Binder substitutions against a Nocardia flavodoxin family protein

The target is a flavodoxin family protein from Nocardia.

Target sequence: MLARVVYESMFGNTAAIAQAISEGMGRYATVEILDVATAADAAAAPVDLLVVGAPTHAFGLSRRRTRCDAAGRTTAPVTVDIGVREWLDAAFTVPTGSRAAAFGTKAAAPSWLPGSAARGVAKRLRRLGYRLADDPMDFLVTDVTGPLVDGELQRARAWAERLVSSELARVAHPSETGQ

Starting minibinder: SRREELEARAREAVEILKEHFPFSDEVLRKMREATEKLVDASADSDESSEDFTDDAEDAIGKVLADAGLSGFAIA

The predicted pose of the binder on its target:
Amino acid sequence: MLARVVYESMFGNTAAIAQAISEGMGRYATVEILDVATAADAAAAPVDLLVVGAPTHAFGLSRRRTRCDAAGRTTAPVTVDIGVREWLDAAFTVPTGSRAAAFGTKAAAPSWLPGSAARGVAKRLRRLGYRLADDPMDFLVTDVTGPLVDGELQRARAWAERLVSSELARVAHPSETGQ
Amino acid sequence: SRREELEARAREAVEILKEHFPFSDEVLRKMREATEKLVDASADSDESSEDFTDDAEDAIGKVLADAGLSGFAIA
């Protein structure tokens, strides 16, 4: 099984989740991990499972303006010209039966705060024609720049192991898994 | 009805934010205007309620970004 993880990250939290996901799939899959700017620059060969993740900015996927705001909060380089929103909005529709999964990072508090980048990714993947391997998954950060809530890296690895295991089971018994 | 359901989802999204932030009347008006346009566009479509909720939250996020008020919700 070949999997590709494409991620956007401003403060390293989403990148750390993407790395943990890659590790969780790695026992049973060959995994490519790319930031979104790299993915946008290259034509990519098809994969068996595409996993896409992004940080939650002001109720959804980042925008150029919100990426610029994030750049002002750190001295590290931040890519502002492209994010997962633009990458997926420019993508071509995919063949029937193409498989994907969506994840994101989101502030743990306040709990009433609306929006999820994972949900925005999932919507766009469905509109491209992907069937999702699981519900979108949010991973929690304690503050704007992080760190991740304790245990989120372990939760990401476990989620990724379930994704691969479920996809292998679906391929072995396609009529039984349904989705 | 479908329109009534979509109107309720849009209103809820704005009201949660209004309860917690002192947005100006102009910002609130822009949020309501943007979400009302989405209701009109989606009322006669087959868009799921979950996708509509994401569209509504996304439209509100655009209003905040355009107003320079987006920094409080970056993760």
């Amino acid at each position: 099984m070949l999997a590709r993880v494409v991620y956007e990250s401003m403060f390293g939290n989403t990148a750390a989740i993407a790395q943990a996901i890659s590790e969780g799939m790695g026992r049973y899959a060959t995994v490519e991990i790319l930031d979104v700017a790299t993915a946008a620059d290259a034509a990519a060969a098809p994969v068996d499972l595409l996993v896409v993740g992004a940080p939650t900015h002001a109720f959804g996927l980042s925008r150029r303006r919100t990426r610029c705001d994030a750049a002002g909060r750190t001295t590290a380089p931040v890519t502002v010209d492209i994010g997962v929103r633009e990458w997926l909005d420019a993508a071509f529709t995919v063949p029937t039966g193409s498989r994907a999964a969506a994840f994101g990072t989101k502030a743990a508090a306040p709990s009433w705060l609306p929006g999820s980048a994972a949900r925005g990714v999932a919507k766009r993947l469905r509109r491209l024609g992907y069937r999702l391997a699981d519900d979108p998954m949010d991973f929690l950060v304690t503050d704007v720049t992080g760190p991740l809530v304790d245990g989120e890296l372990q939760r990401a690895r476990a989620w990724a192991e379930r994704l691969v295991s479920s996809e292998l089971a679906r391929v072995a018994h396609p009529s039984e898994t349904g989705q | 009805s479908r329109r009534e359901e979509l109107e309720a989802r849009a209103r809820e999204a704005v009201e949660i934010l209004k309860e917690h932030f002192p947005f100006s009347d102009e910002v609130l008006r822009k949020m309501r205007e943007a979400t009302e346009k989405l209701v009109d566009a989606s009322a006669d479509s087959d868009e799921s309620s979950e996708d509509f909720t994401d569209d509504a939250e996304d439209a509100i996020g655009k209003v905040l970004a355009d107003a320079g008020l987006s920094g409080f919700a970056i993760a």

All structures and effects described here come from a structural model and have not been verified by experiment.

Q: How do the binder substitutions K62Y, in helix 3, and A75E, at the C-terminus, affect the starting design?

A: Predicted binding is reduced. Y62 only grazes target R63, which K62 packs against. E75 trades alanine's backbone hydrogen bond to target T56 and contact with K106 for many hydrogen bonds around target S9 to N13. Burying a carboxylate may cost more than these repay, but the substitutions cannot be judged separately. The starting design remains the current lead.

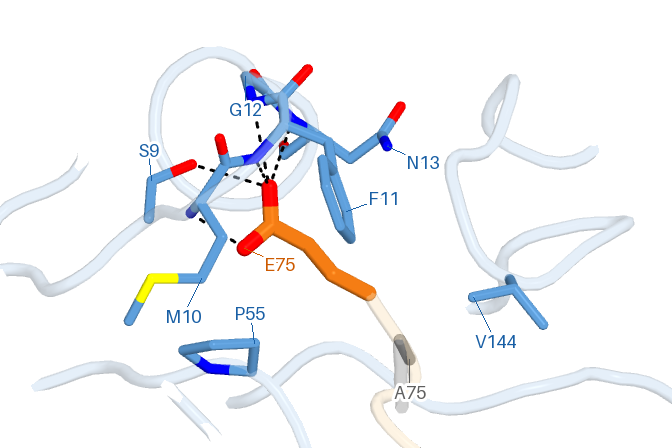
A75E near target S9 to N13, P55 and V144, with the old side chain gray, the new one orange and target residues blue. These views use one predicted model apiece and draw its polar contacts as dashes; the text follows the consensus of the predictions, so the two can differ.

Q: What about E47R, in a binder loop, together with A75L?

A: Predicted binding is unchanged, so neither is kept. R47 turns a salt bridge with target R127 into a meeting of like charges. L75 leaves target T56 and K106 to touch V144. A hydrophobic gain might offset the repulsion, or both effects may be small.

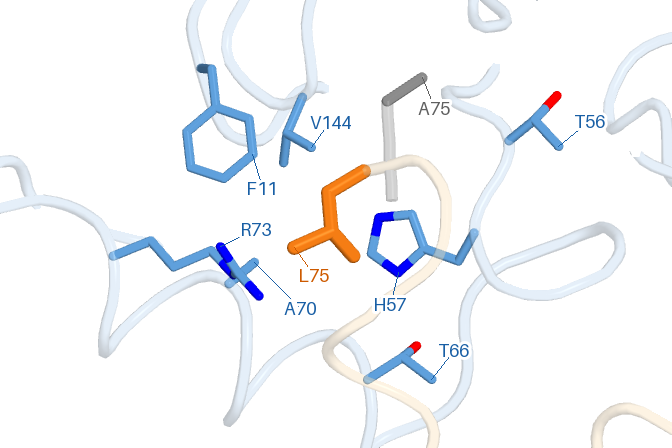
A75L with target T56, H57 and V144.

Q: What does H20N do in the binder's first helix?

A: It leaves predicted binding unchanged and is not adopted. Asparagine lies against target W112 as histidine does, while binder L17 replaces F21 as another partner of that tryptophan. Position 20 apparently does not need a ring.

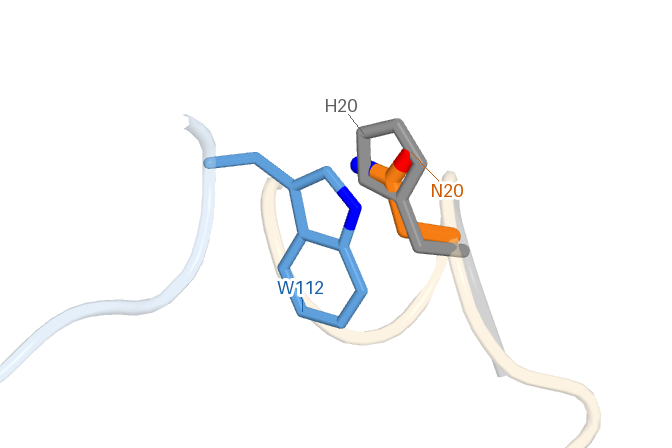
H20N beside target W112.

Q: What follows from E57D in helix 3?

A: The variant is predicted to bind about as tightly as the current lead, which stays. The shorter acid keeps the hydrogen bond to the backbone of target G115 but loses the R119 salt bridge and P114 packing. Those two contacts seem dispensable.

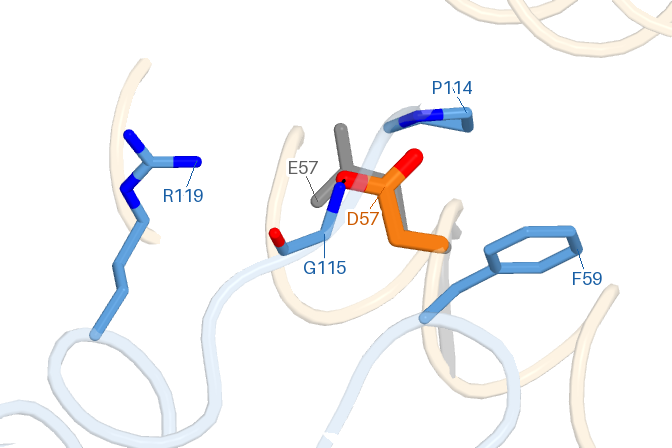
E57D with target P114, G115 and R119.

Q: How does D55W, on the same helix, fare?

A: It is predicted to bind much more weakly and is discarded. D55 forms salt bridges with target K123 and R127, whereas tryptophan merely lies against them and R124. Binder D54 also loses its bonds to target G120 and K123. A bulky, neutral ring probably both crowds this basic patch and leaves its charge uncompensated.

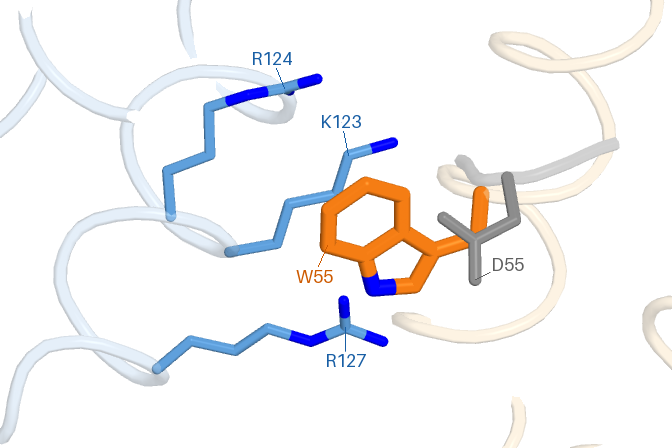
D55W among target K123, R124 and R127.

Q: What happens with D66N in helix 3 and I74H in the binder's tail?

A: Predicted binding is reduced, and both are dropped. D66 has no lasting target contact, and N66 just brushes target R65. H74 adds a hydrogen bond to target H57 and touches T66, but lacks isoleucine's packing on F11. Binder D58 also switches a salt bridge from target R63 to K123. Position 74 may prefer a nonpolar group, though D66N could contribute.

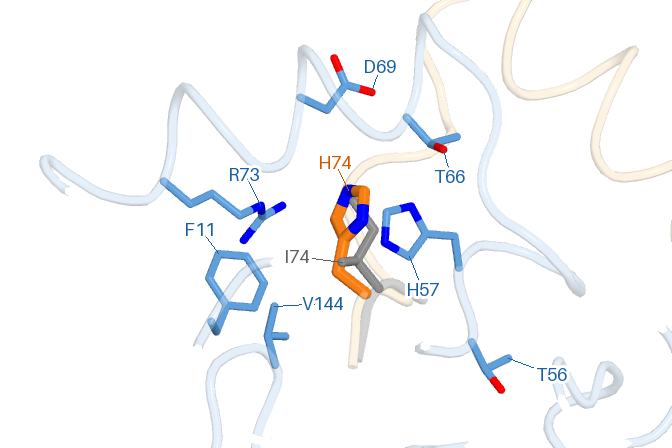
I74H with target F11, H57 and T66.

Q: What is the effect of D51H in helix 3?

A: Predicted binding holds steady, as does the current lead. Histidine gives up the salt bridge to target R126 and the packing on K123, and binder D54 loses its links to target G120 and K123. These losses appear cheap, which suggests that position 55 itself accounts for the D55W result.

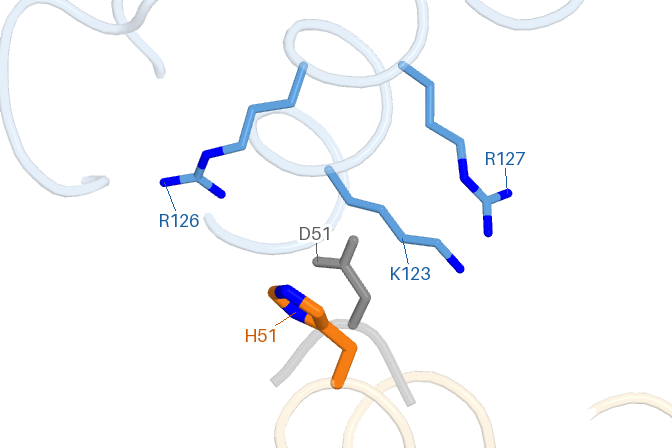
D51H near target K123, R126 and R127.

Q: What does A75F do at the C-terminus?

A: Predicted binding is improved, and this variant becomes the current lead. F75 retains alanine's backbone hydrogen bond to target T56 and contact with K106, while reaching A107, L113, V141, D143 and V144. The ring likely fills a largely nonpolar pocket that alanine leaves empty. Neither glutamate nor leucine, in their paired variants, preserves that T56 bond.

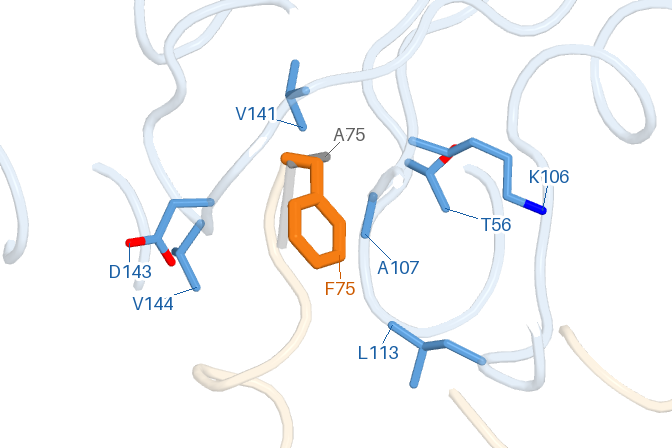
A75F with target T56, K106, A107, L113, V141, D143 and V144.

Q: With F75 in place, what does I74F do?

A: Predicted binding is unchanged, so isoleucine stays. In the current lead, I74 touches target F11, H57, T66, D69 and A70, while F74 touches only V144. The contacts do not explain why this exchange costs so little.

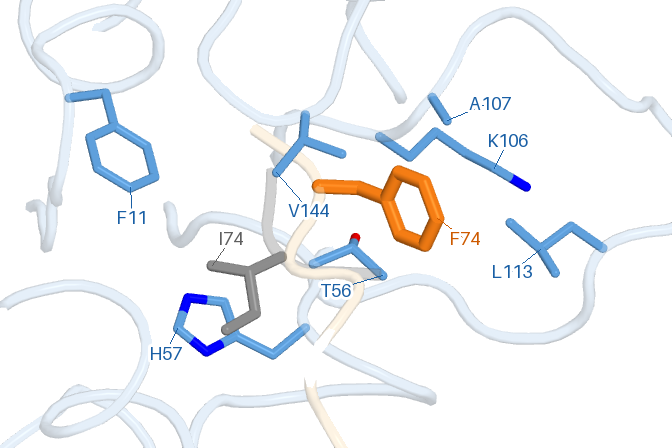
I74F with target F11, H57 and V144.

Q: How does D54E in helix 3 compare with the current lead?

A: The two are predicted to bind similarly, and D54 is retained. Glutamate keeps the salt bridge to target K123, adds one to R124, and shifts its packing from K123 to R119 and G120. These flexible basic side chains seem to accommodate either acid.

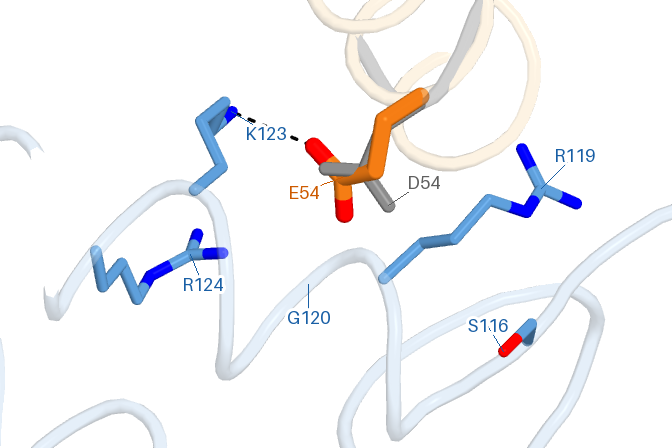
D54E with target R119, G120, K123 and R124.

Q: What results from combining K62A and I74L?

A: The variant is predicted to bind more tightly and becomes the current lead, carrying both alongside F75. A62 still touches target R63, but without lysine's like charge. L74 keeps isoleucine's contacts with target H57, T66, D69 and A70, losing F11.

Elsewhere, binder H20 gains a hydrogen bond to target W112, D66 a backbone bond to target R65, and F72 packing on target L113. Binder D54 and D55 lose salt bridges to target K123 and R127, respectively. Less repulsion or a better seated tail could explain the gain, and neither substitution can be credited alone.

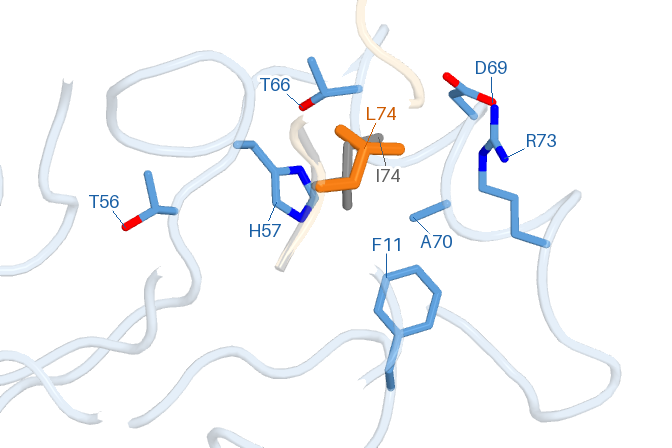
I74L with target H57, T66, D69 and A70.

Q: What about the loop substitution E47D?

A: Predicted binding is reduced, so E47 stays. Aspartate keeps the salt bridge to target R127, and the salt bridges just lost by binder D54 and D55 return. However, binder H20 loses its hydrogen bond to target W112, and D54 and A62 lose packing on target R119 and R63. The shorter acid may shift the binder, but the contacts give no clear cause, especially as the earlier variant containing E47R shows no net loss.

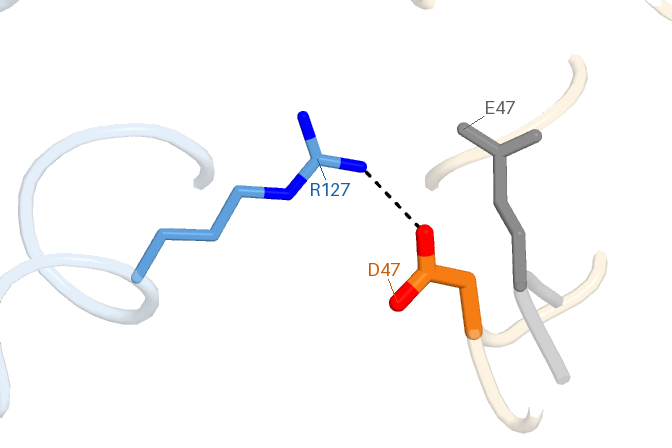
E47D beside target R127.

Q: How does I16H in helix 1 affect the interface?

A: Predicted binding is unchanged, and the substitution is not kept. Histidine packs against target W112 as isoleucine does and adds a hydrogen bond to its backbone, while binder H20 loses its own bond to W112. One bond may simply replace the other.

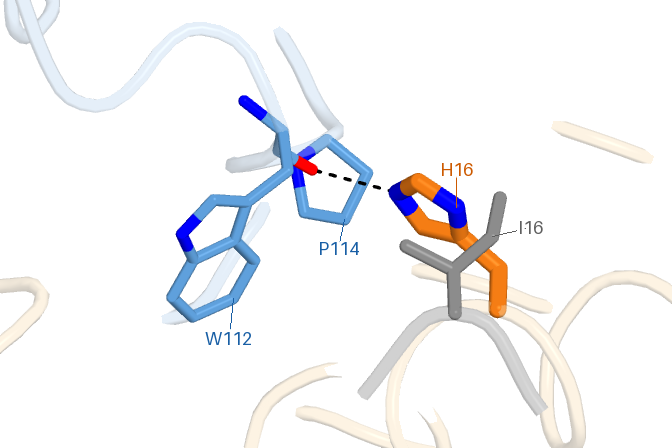
I16H with target W112 and P114.

Q: What does D44G do in a binder loop?

A: The prediction stays level, and D44 remains. Neither residue makes a sustained contact with the target, which probably explains the indifference.

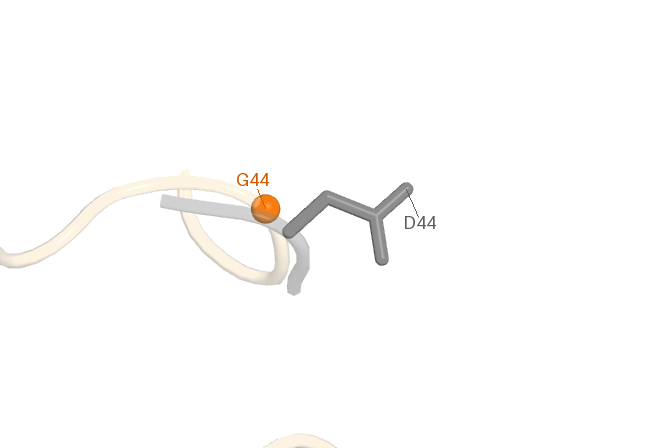
D44G, with no target residue near enough to draw.

Q: What happens when E57P in helix 3 accompanies A73L in the tail?

A: This pair is predicted to bind more weakly and is set aside. P57 packs on target F59 and P114 but loses glutamate's bonds to G115 and R119, and proline may distort the helix. L73 keeps the backbone hydrogen bond to target A58 and adds packing on A58 and F59, while binder F72 loses target F59 and L113, perhaps displaced by the leucine. Either substitution could be responsible.

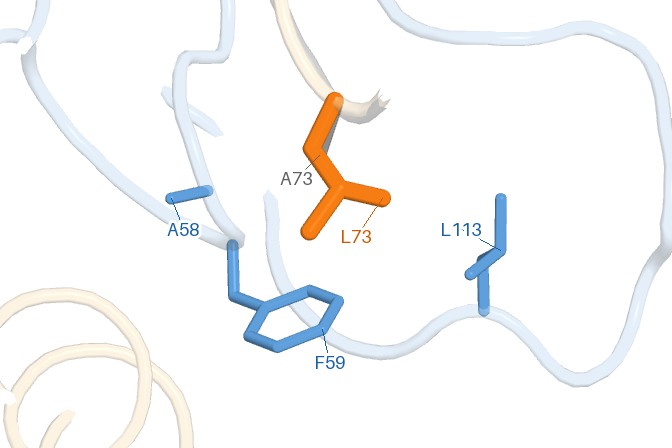
A73L with target A58, F59 and L113.

Q: What is the effect of D51S in helix 3?

A: Predicted binding is unchanged, and the current lead stands. Serine replaces the salt bridge to target R126 with hydrogen bonding to K123. As with D51H, a negative charge here seems optional.

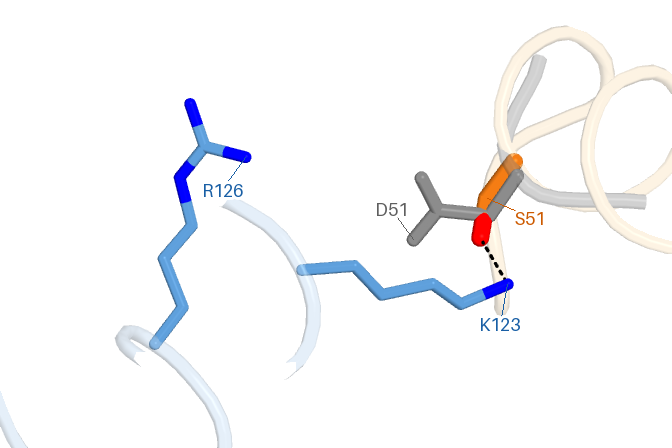
D51S with target K123 and R126.

The best design carries K62A, I74L and A75F and is predicted to bind more tightly than the start.

Final sequence: SRREELEARAREAVEILKEHFPFSDEVLRKMREATEKLVDASADSDESSEDFTDDAEDAIGAVLADAGLSGFALF

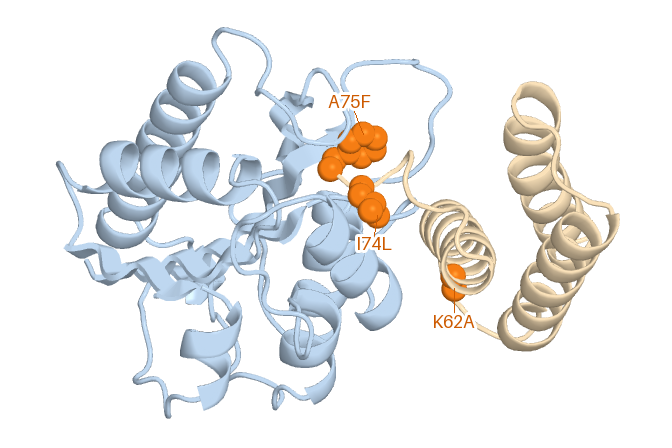
The final complex, with the target pale blue, the binder pale orange and side chains that differ from the start as orange spheres.

For this target, the predictions favor a binder tail with phenylalanine at 75, filling the pocket by target L113, V141 and V144, and backbone hydrogen bonds from 73 and 75 to target A58 and T56. They favor a nonpolar residue at 74, with L74 and a small A62 supported only as a pair. Nonpolar binder residues 17, 60, 64 and 72 cover target F59, while 16 and 20 accept polar side chains against target W112.

Acids on helix 3 face the target's basic residues. D55 appears important, 54 and 57 accept either acid, and 51 needs none. D58 bridges target R63 and R85 but is never varied. In the preceding loop, glutamate is favored over aspartate at 47. The predictions argue most strongly against tryptophan at 55, and also against the pairs K62Y with A75E, D66N with I74H, and E57P with A73L.